Minibinder substitutions against D-aminoacyl-tRNA deacylase

The target is D-aminoacyl-tRNA deacylase from a Marinimicrobia bacterium.

Target sequence: MRLVVQRVDEAFTTLDGVVENRIARGLLIFVAVEDNDTFEKVHKMALKVLKLRIFNDVSSKMNYSVQDIKGELLIISQFTLLADCLRGNRPSFLRSGEPIHAKKIYNEFVNYTYNETKLIKSGQFGSNIKVHSVNSGPATFIIDM

Starting binder sequence: SDENDEYIIRAIFWLPDLKKTVEFVVDIKDSIKDPDDNDFEADTKDEEVLEEGLKLLKSFIKSFLGLDN

Computed backbone of the complex, before any changes:
């Protein structure tokens, strides 16, 4: 699986011009699922993201987790994170998981994370949304498992 | 299941005092207990950018491995 984790001052989604999900300060997380991803790997990844100390303290040192600042999470499914753009002019998505499996793993990531923190919003798998964000910094992390 | 999972992480940091970004690629294994033992690559050879960026990367690795109690 691949995550893109972005520290944000705010983020929200729109569906057909209407705001669907909104967070303030926290993490914007894009998730791409592969065929070999499991519930165990998903649970481990969720805990690492929640404990990751990437928010600044009063001395501008990254000492706080999203949980320490009572920040929110916005989780979005994004299979295009697995794009291979180095072979010709048309992106390849061969690493992307089978849709039924990918939906199951994505929903498990959302559900497990919700059980660890209630400060979560999520996009529906396969939904055609616009994502709006104000990156804080930036502090951006691409995590491959 | 493998409790010794390996991660490839691309971390992008903004360095406001230098008005520059730095990107690191690091291989992290759950079995490593010293964050200085991780191999990394950077997108720059600028010593000042590397010095400031490595402070952030080390803090990130400690946090990701759960070593920053």
């Amino acid at each position: 699986m691949r995550l893109v984790v972005q520290r944000v001052d705010e983020a929200f989604t729109t569906l057909d011009g209407v705001v669907e999900n909104r967070i303030a300060r926290g993490l914007l997380i894009f998730v791409a699922v592969e065929d070999n991803d499991t519930f165990e790997k998903v649970h481990k990844m969720a805990l690492k993201v929640l404990k990751l100390r990437i928010f600044n303290d009063v001395s501008s040192k990254m000492n706080y987790s999203v949980q320490d600042i009572k920040g929110e999470l916005l989780i979005i499914s994004q299979f295009t994170l697995l794009a291979d753009c180095l072979r010709g002019n048309r992106p390849s998505f061969l690493r992307s998981g089978e849709p039924i499996h990918a939906k199951k793993i994505y929903n498990e990531f959302v559900n497990y994370t919700y059980n660890e923190t209630k400060l979560i919003k999520s996009g529906q798998f396969g939904s055609n949304i616009k994502v709006h964000s104000v990156n804080s910094g930036p502090a951006t992390f691409i995590i491959d498992m | 299941s493998d409790e010794n999972d390996e991660y490839i992480i691309r971390a992008i940091f903004w360095l406001p005092d230098l008005k520059k970004t730095v990107e690191f690629v690091v291989d992290i294994k759950d079995s490593i207990k010293d964050p200085d033992d991780n191999d990394f690559e950077a997108d720059t050879k600028d010593e000042e950018v590397l010095e400031e960026g490595l402070k952030l990367l080390k803090s990130f690795i400690k946090s990701f491995l759960g070593l920053d109690n």

All structures and binding outcomes here are predictions, with no experimental measurements behind them.

1. Tyr7Arg/Trp14Phe alters the binder's first strand, where Tyr7 lies against target Met45, Lys48 and Met145, and Trp14 covers target Gly137 and Pro138, with a backbone hydrogen bond to the latter. The variant is predicted to bind far more weakly than the parent sequence. It has no reliable docked position. Arginine may be repelled by Lys48, but either substitution could be responsible.

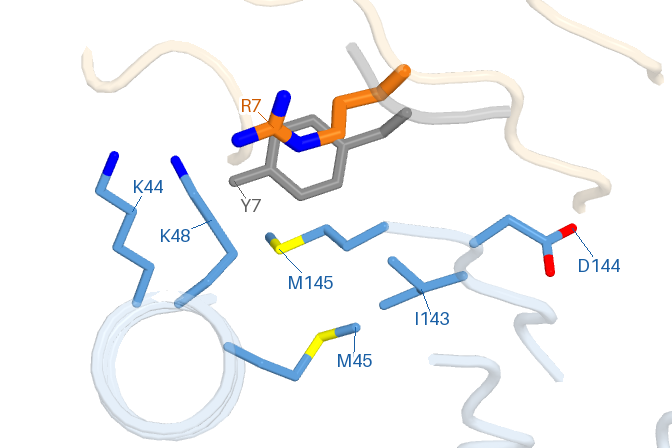
Tyr7Arg near target Met45, Lys48 and Met145, with the old side chain gray, the new one orange and target residues blue. Only one of the repeated predictions is pictured each time, with dashes for its possible hydrogen bonds; the description keeps to bonds found in a majority of the models.

2. Phe64Leu replaces a binder helix residue that touches target Lys48, Leu52 and Ile143 and hydrogen-bonds to Lys48 through its backbone. By the model, binding becomes much less likely. The complex cannot be placed with confidence, perhaps because leucine fills less of this largely hydrophobic patch.

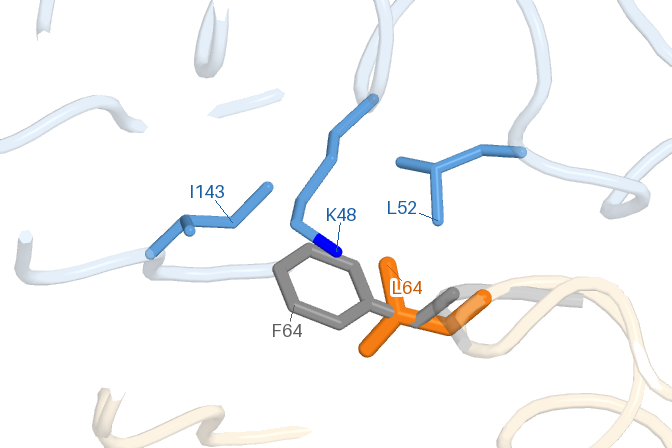
Phe64Leu beside target Lys48, Leu52 and Ile143.

3. Arg10Val changes a binder strand residue that rests against target Ile142 and pairs with its backbone. It is predicted to be harmless, but brings no gain and is not kept. Valine preserves these interactions, although binder Asp5 loses touch with target Met145. The positive charge seems dispensable, and branched valine suits a strand.

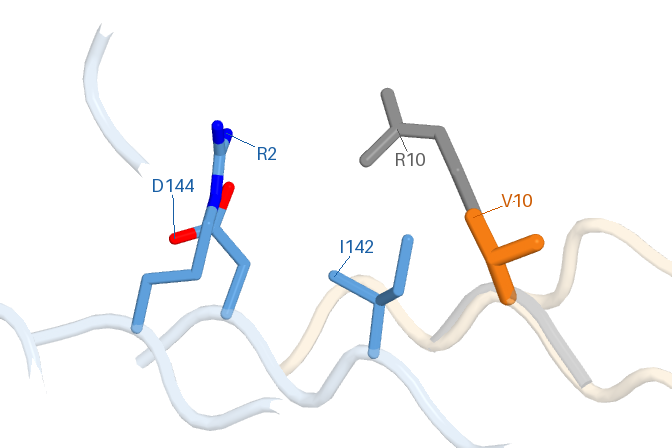
Arg10Val with target Arg2, Ile142 and Asp144.

4. Asp5His/Asp30Val replaces acidic residues in the binder's loops. Asp5 forms a salt bridge with target Lys44 and touches Met145, while Asp30 bridges to target Lys44 and Lys48. Predicted binding is far worse, and no dependable complex emerges. Losing negative charge opposite these lysines is a plausible cause, though the substitutions cannot be judged separately.

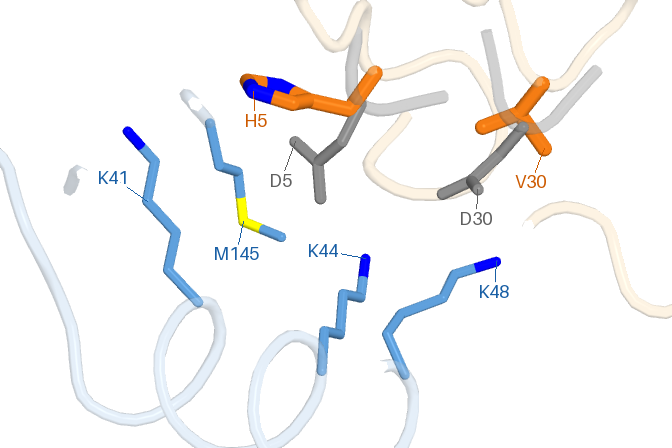
Asp5His/Asp30Val near target Lys41, Lys44, Lys48 and Met145.

5. Ser1Lys changes the binder's first residue, which touches and hydrogen-bonds to target Glu40. Predicted binding is about the same, so the parent sequence stays. Lysine finds no lasting partner despite its complementary charge, and binder Asp5 slips off target Met145. This chain end probably contributes little.

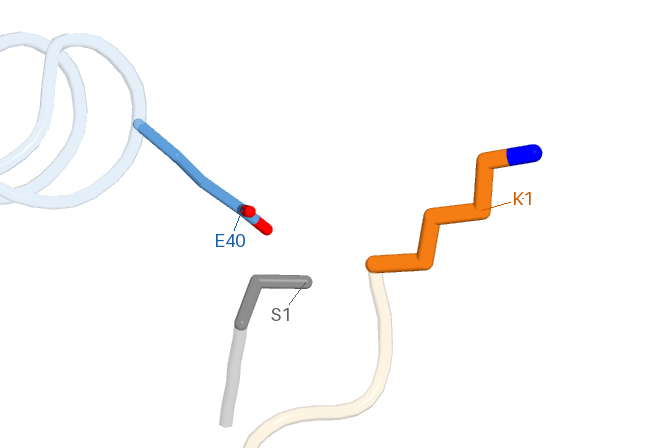
Ser1Lys and target Glu40, with the old binder laid onto the new pose.

6. Tyr7His puts a smaller ring in place of the binder tyrosine lying against target Met45, Lys48 and Met145. The substitution is predicted to be very harmful. The model settles on no clear binding mode, which suggests that polar histidine cannot cover the methionines and the lysine's aliphatic stem as tyrosine does.

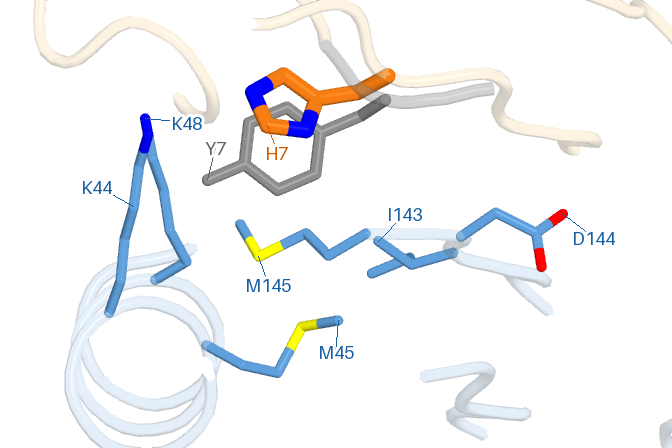
Tyr7His among target Met45, Lys48 and Met145.

7. Arg10Ala shortens the binder side chain that meets target Ile142 in the strand pairing. This variant is predicted to bind more weakly, and its placement is uncertain. Since valine is tolerated, the likely problem is that alanine offers Ile142 too little surface and favors a strand less.

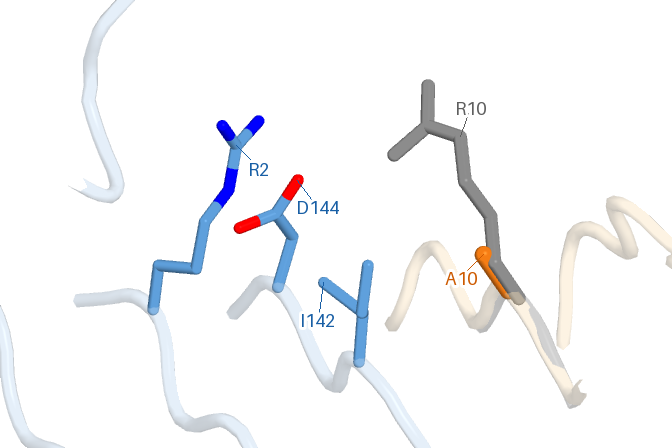
Arg10Ala with target Arg2, Ile142 and Asp144.

8. Phe13Leu changes a binder strand residue in contact with target Met62 and Phe141. The variant is predicted to bind more tightly and becomes the parent sequence. Leucine keeps Phe141 but trades Met62 for target Ala139, and neighboring binder Ile12 now rests against target Thr140. The smaller side chain may let the paired strands sit more snugly.

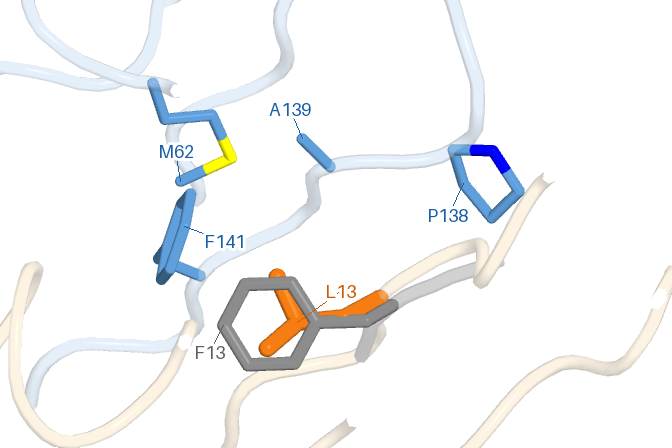
Phe13Leu with target Met62, Pro138, Ala139 and Phe141.

9. Ala11Tyr enlarges a binder strand residue that sits against target Phe141. The model finds this variant far less likely to bind. It yields no trustworthy complex, plausibly because there is no room for a ring between the binder strand and Phe141.

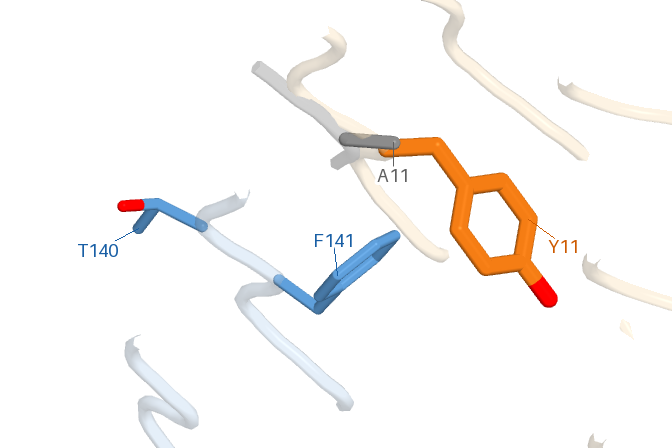
Ala11Tyr near target Thr140 and Phe141, with the variant laid onto the earlier design's pose.

10. Asp5Gln neutralizes the binder loop residue that forms a salt bridge with target Lys44 and touches Met145. It is predicted to be helpful and is carried forward. Glutamine retains Met145 but gives up the salt bridge, and binder Ser63 loses its hydrogen bond to the backbone of target Lys51. These losses do not explain the gain, though a longer, neutral side chain may suit the methionine better.

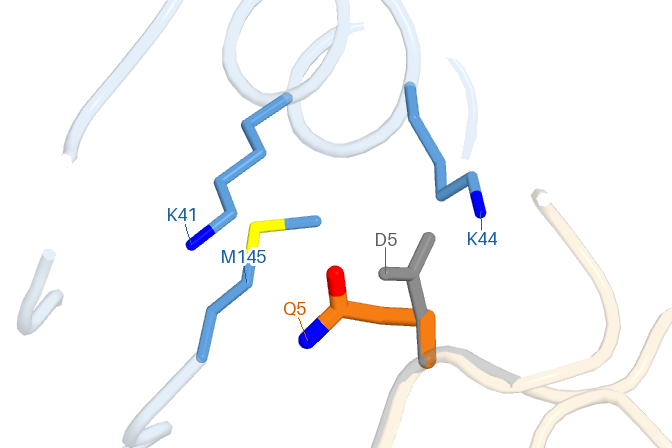
Asp5Gln near target Lys41, Lys44 and Met145.

11. Ala11Ile/Val49Glu changes the binder alanine facing target Phe141 and a binder helix residue with no stable target contact. The pair is predicted to bind worse. Ile11 still meets Phe141 and Glu49 engages nothing on the target, while binder Ser59 loses its hydrogen bond to the backbone of target Met62. Crowding at position 11 would fit the tyrosine result, but Glu49 could also be responsible.

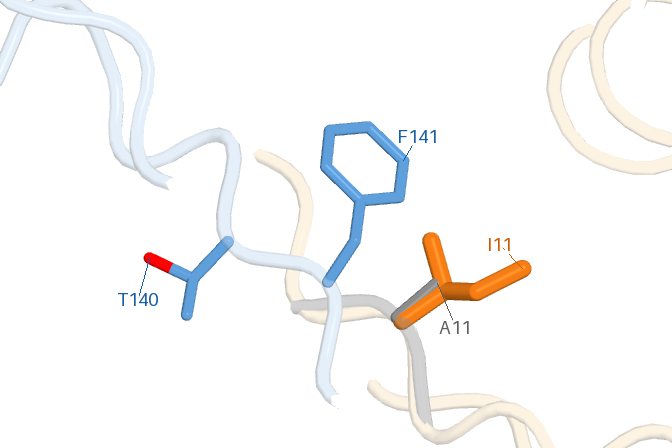
Ala11Ile beside target Thr140 and Phe141.

12. Glu51Lys/Leu56Pro alters the binder helix, where Glu51 has no persistent target contact and Leu56 touches target Met62. By the model, the variant is more likely to bind, and both substitutions enter the parent sequence. Binder Lys51 also lacks a target partner, and Pro56 still touches Met62, so the contacts offer no explanation. Proline usually disturbs a helix and might reshape this one, but neither substitution can be credited alone.

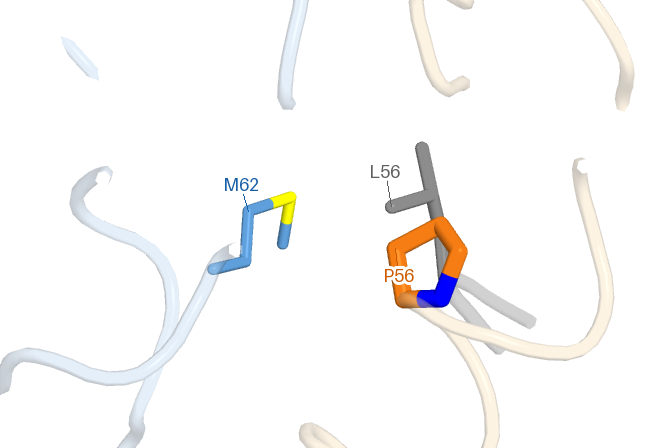
Leu56Pro next to target Met62.

13. Phe64Leu returns in the updated parent sequence, where binder Phe64 still touches target Lys48, Leu52 and Ile143. Weaker binding is predicted, though the drop is smaller than before. Leucine keeps Leu52 and the backbone hydrogen bond to Lys48, but no longer nestles against Lys48 or Ile143. Binder Phe60 picks up Ile143, and binder Ser59 gains a hydrogen bond to target Asn63, apparently without making up for the missing ring.

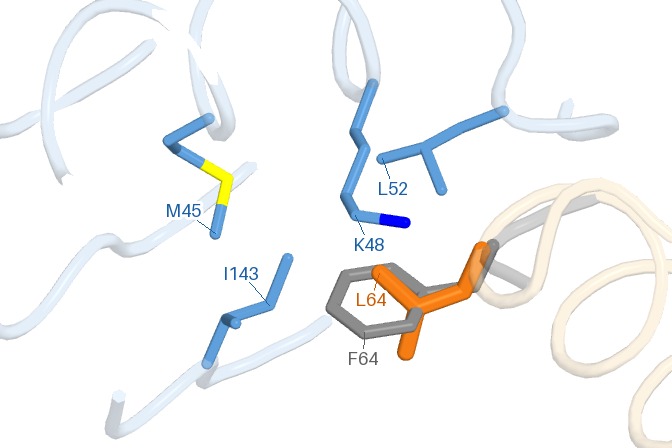
Phe64Leu with target Met45, Lys48, Leu52 and Ile143.

14. Asp27Arg/Ile32Leu changes residues in the binder's second strand and a loop, neither in steady contact with the target. Predicted binding is essentially unchanged, and the pair is not adopted. The new side chains make no lasting target contact either, which probably explains the tolerance, although binder Phe64 now reaches target Met45.

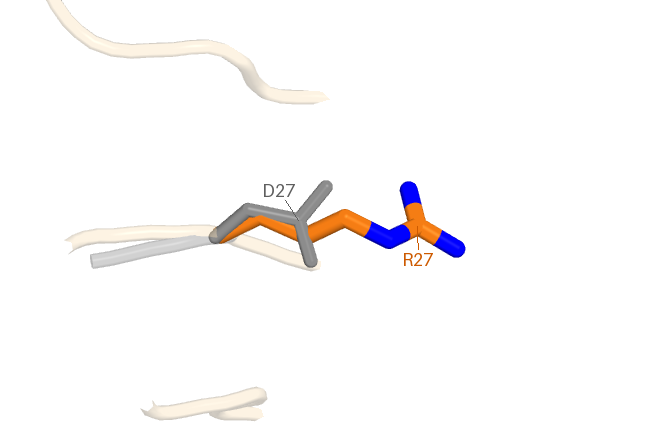
Asp27Arg, with no target residue close enough to be drawn.

15. Arg10Phe places an aromatic ring where the binder strand touches and pairs with target Ile142. The substitution is predicted to be harmful. Phenylalanine keeps the backbone hydrogen bonding and the side-chain contact, so the cause is unclear. A rigid ring may fit less comfortably than flexible arginine or compact valine.

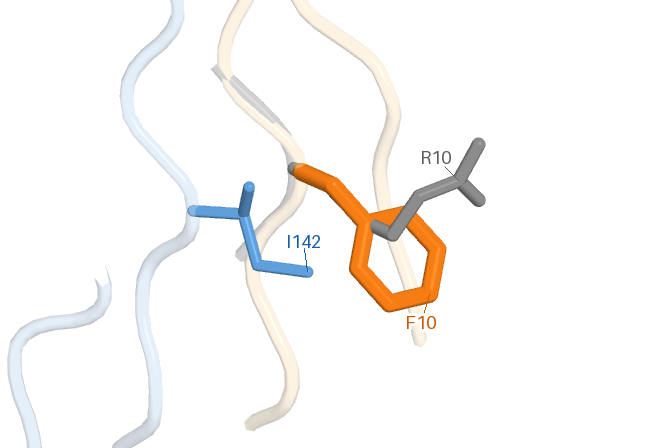
Arg10Phe beside target Ile142.

16. Ile32Leu, now alone, changes a binder loop residue with no regular target partner. The model finds the variant about as likely to bind, and the parent sequence stands. Leu32 remains out of the interface, while binder Phe60 gains target Ile143 and binder Phe64 gains target Met45. Extra contacts evidently need not improve the prediction.

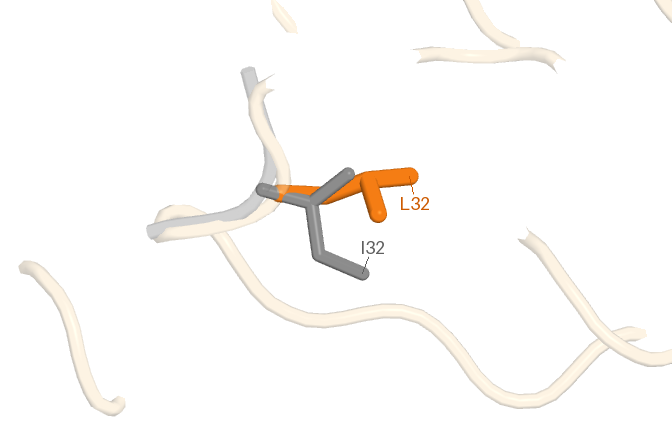
Ile32Leu, with no target residue near enough to be shown.

17. Gln5Asp/Pro56Leu restores starting residues where binder Gln5 touches target Met145 and binder Pro56 touches target Met62. The variant is predicted to bind much more weakly. Asp5 regains contact and a salt bridge with target Lys44 while keeping Met145, and Leu56 still meets Met62, so the contacts do not account for the fall. It agrees with the earlier gain from Gln5 and hints that Pro56 matters too, without isolating it.

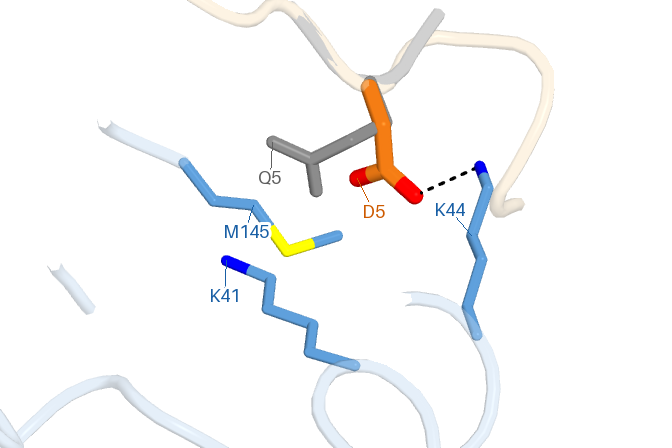
Gln5Asp near target Lys41, Lys44 and Met145.

18. Glu6Gly removes the side chain of a binder strand residue that only grazes target Asp144 and Met145. It is predicted to make little difference and is not kept. Glycine brushes the same residues, suggesting that the glutamate side chain adds little.

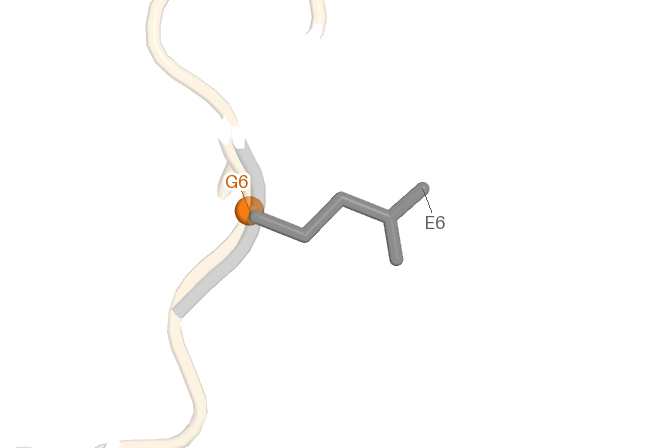
Glu6Gly, with no target residue close enough to be drawn.

19. Tyr7Asp puts a short, acidic side chain where the binder tyrosine meets target Met45, Lys48 and Met145. Binding is predicted to be far worse. No convincing complex forms, even though aspartate could in principle attract Lys48. As with histidine, lost hydrophobic coverage is the likely reason.

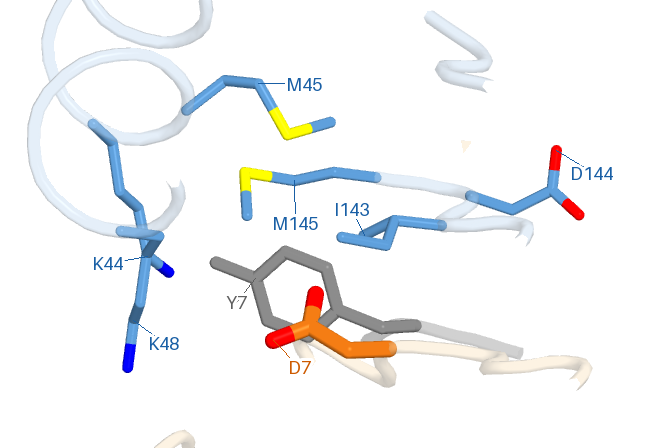
Tyr7Asp among target Met45, Lys48 and Met145.

The best design is variant 12, carrying Asp5Gln/Phe13Leu/Glu51Lys/Leu56Pro. It is predicted to bind far better than the starting binder, and its interface is modelled with confidence.

Final binder sequence: SDENQEYIIRAILWLPDLKKTVEFVVDIKDSIKDPDDNDFEADTKDEEVLKEGLKPLKSFIKSFLGLDN

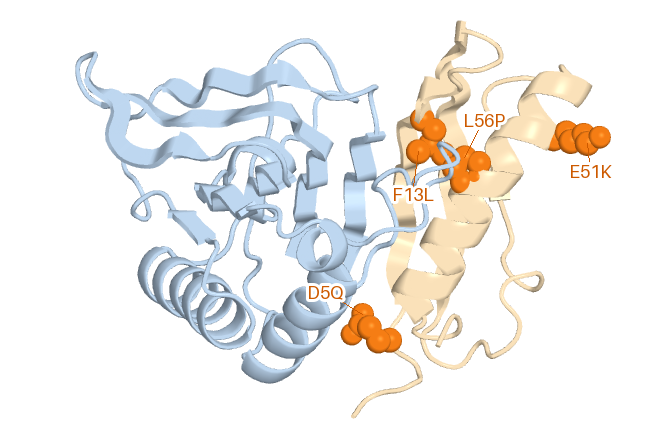
The whole final complex, with the target pale blue, the binder pale orange and side chains that differ from the start as orange spheres.

The predictions favor a binder strand that pairs through the backbones of Ile8, Arg10, Ile12 and Trp14 with target Asp144, Ile142, Thr140 and Pro138. Along it, they favor tyrosine at binder position 7 to cover target Met45, Lys48 and Met145, a small residue at 11 against target Phe141, and leucine over phenylalanine at 13. Binder position 10 accepts arginine or valine.

Beside the strand, the binder helix presents Phe60 to target Leu52 and Phe141, and Phe64 to target Lys48, Leu52 and Ile143, where the model prefers the ring to leucine. Binder Pro56 meets target Met62 and is favored in combination with binder Lys51. At the edges, binder Asp30 forms salt bridges with target Lys44 and Lys48, and binder Asp68 with target Arg53, though neither is tested alone. At binder position 5, neutral glutamine is favored even at the cost of a salt bridge.

The predictions argue against histidine, aspartate and probably arginine at binder position 7, alanine or phenylalanine at 10, bulk at 11 and leucine at 64. The substitutions tried at binder positions 1, 6, 27 and 32 leave predicted binding about where it was.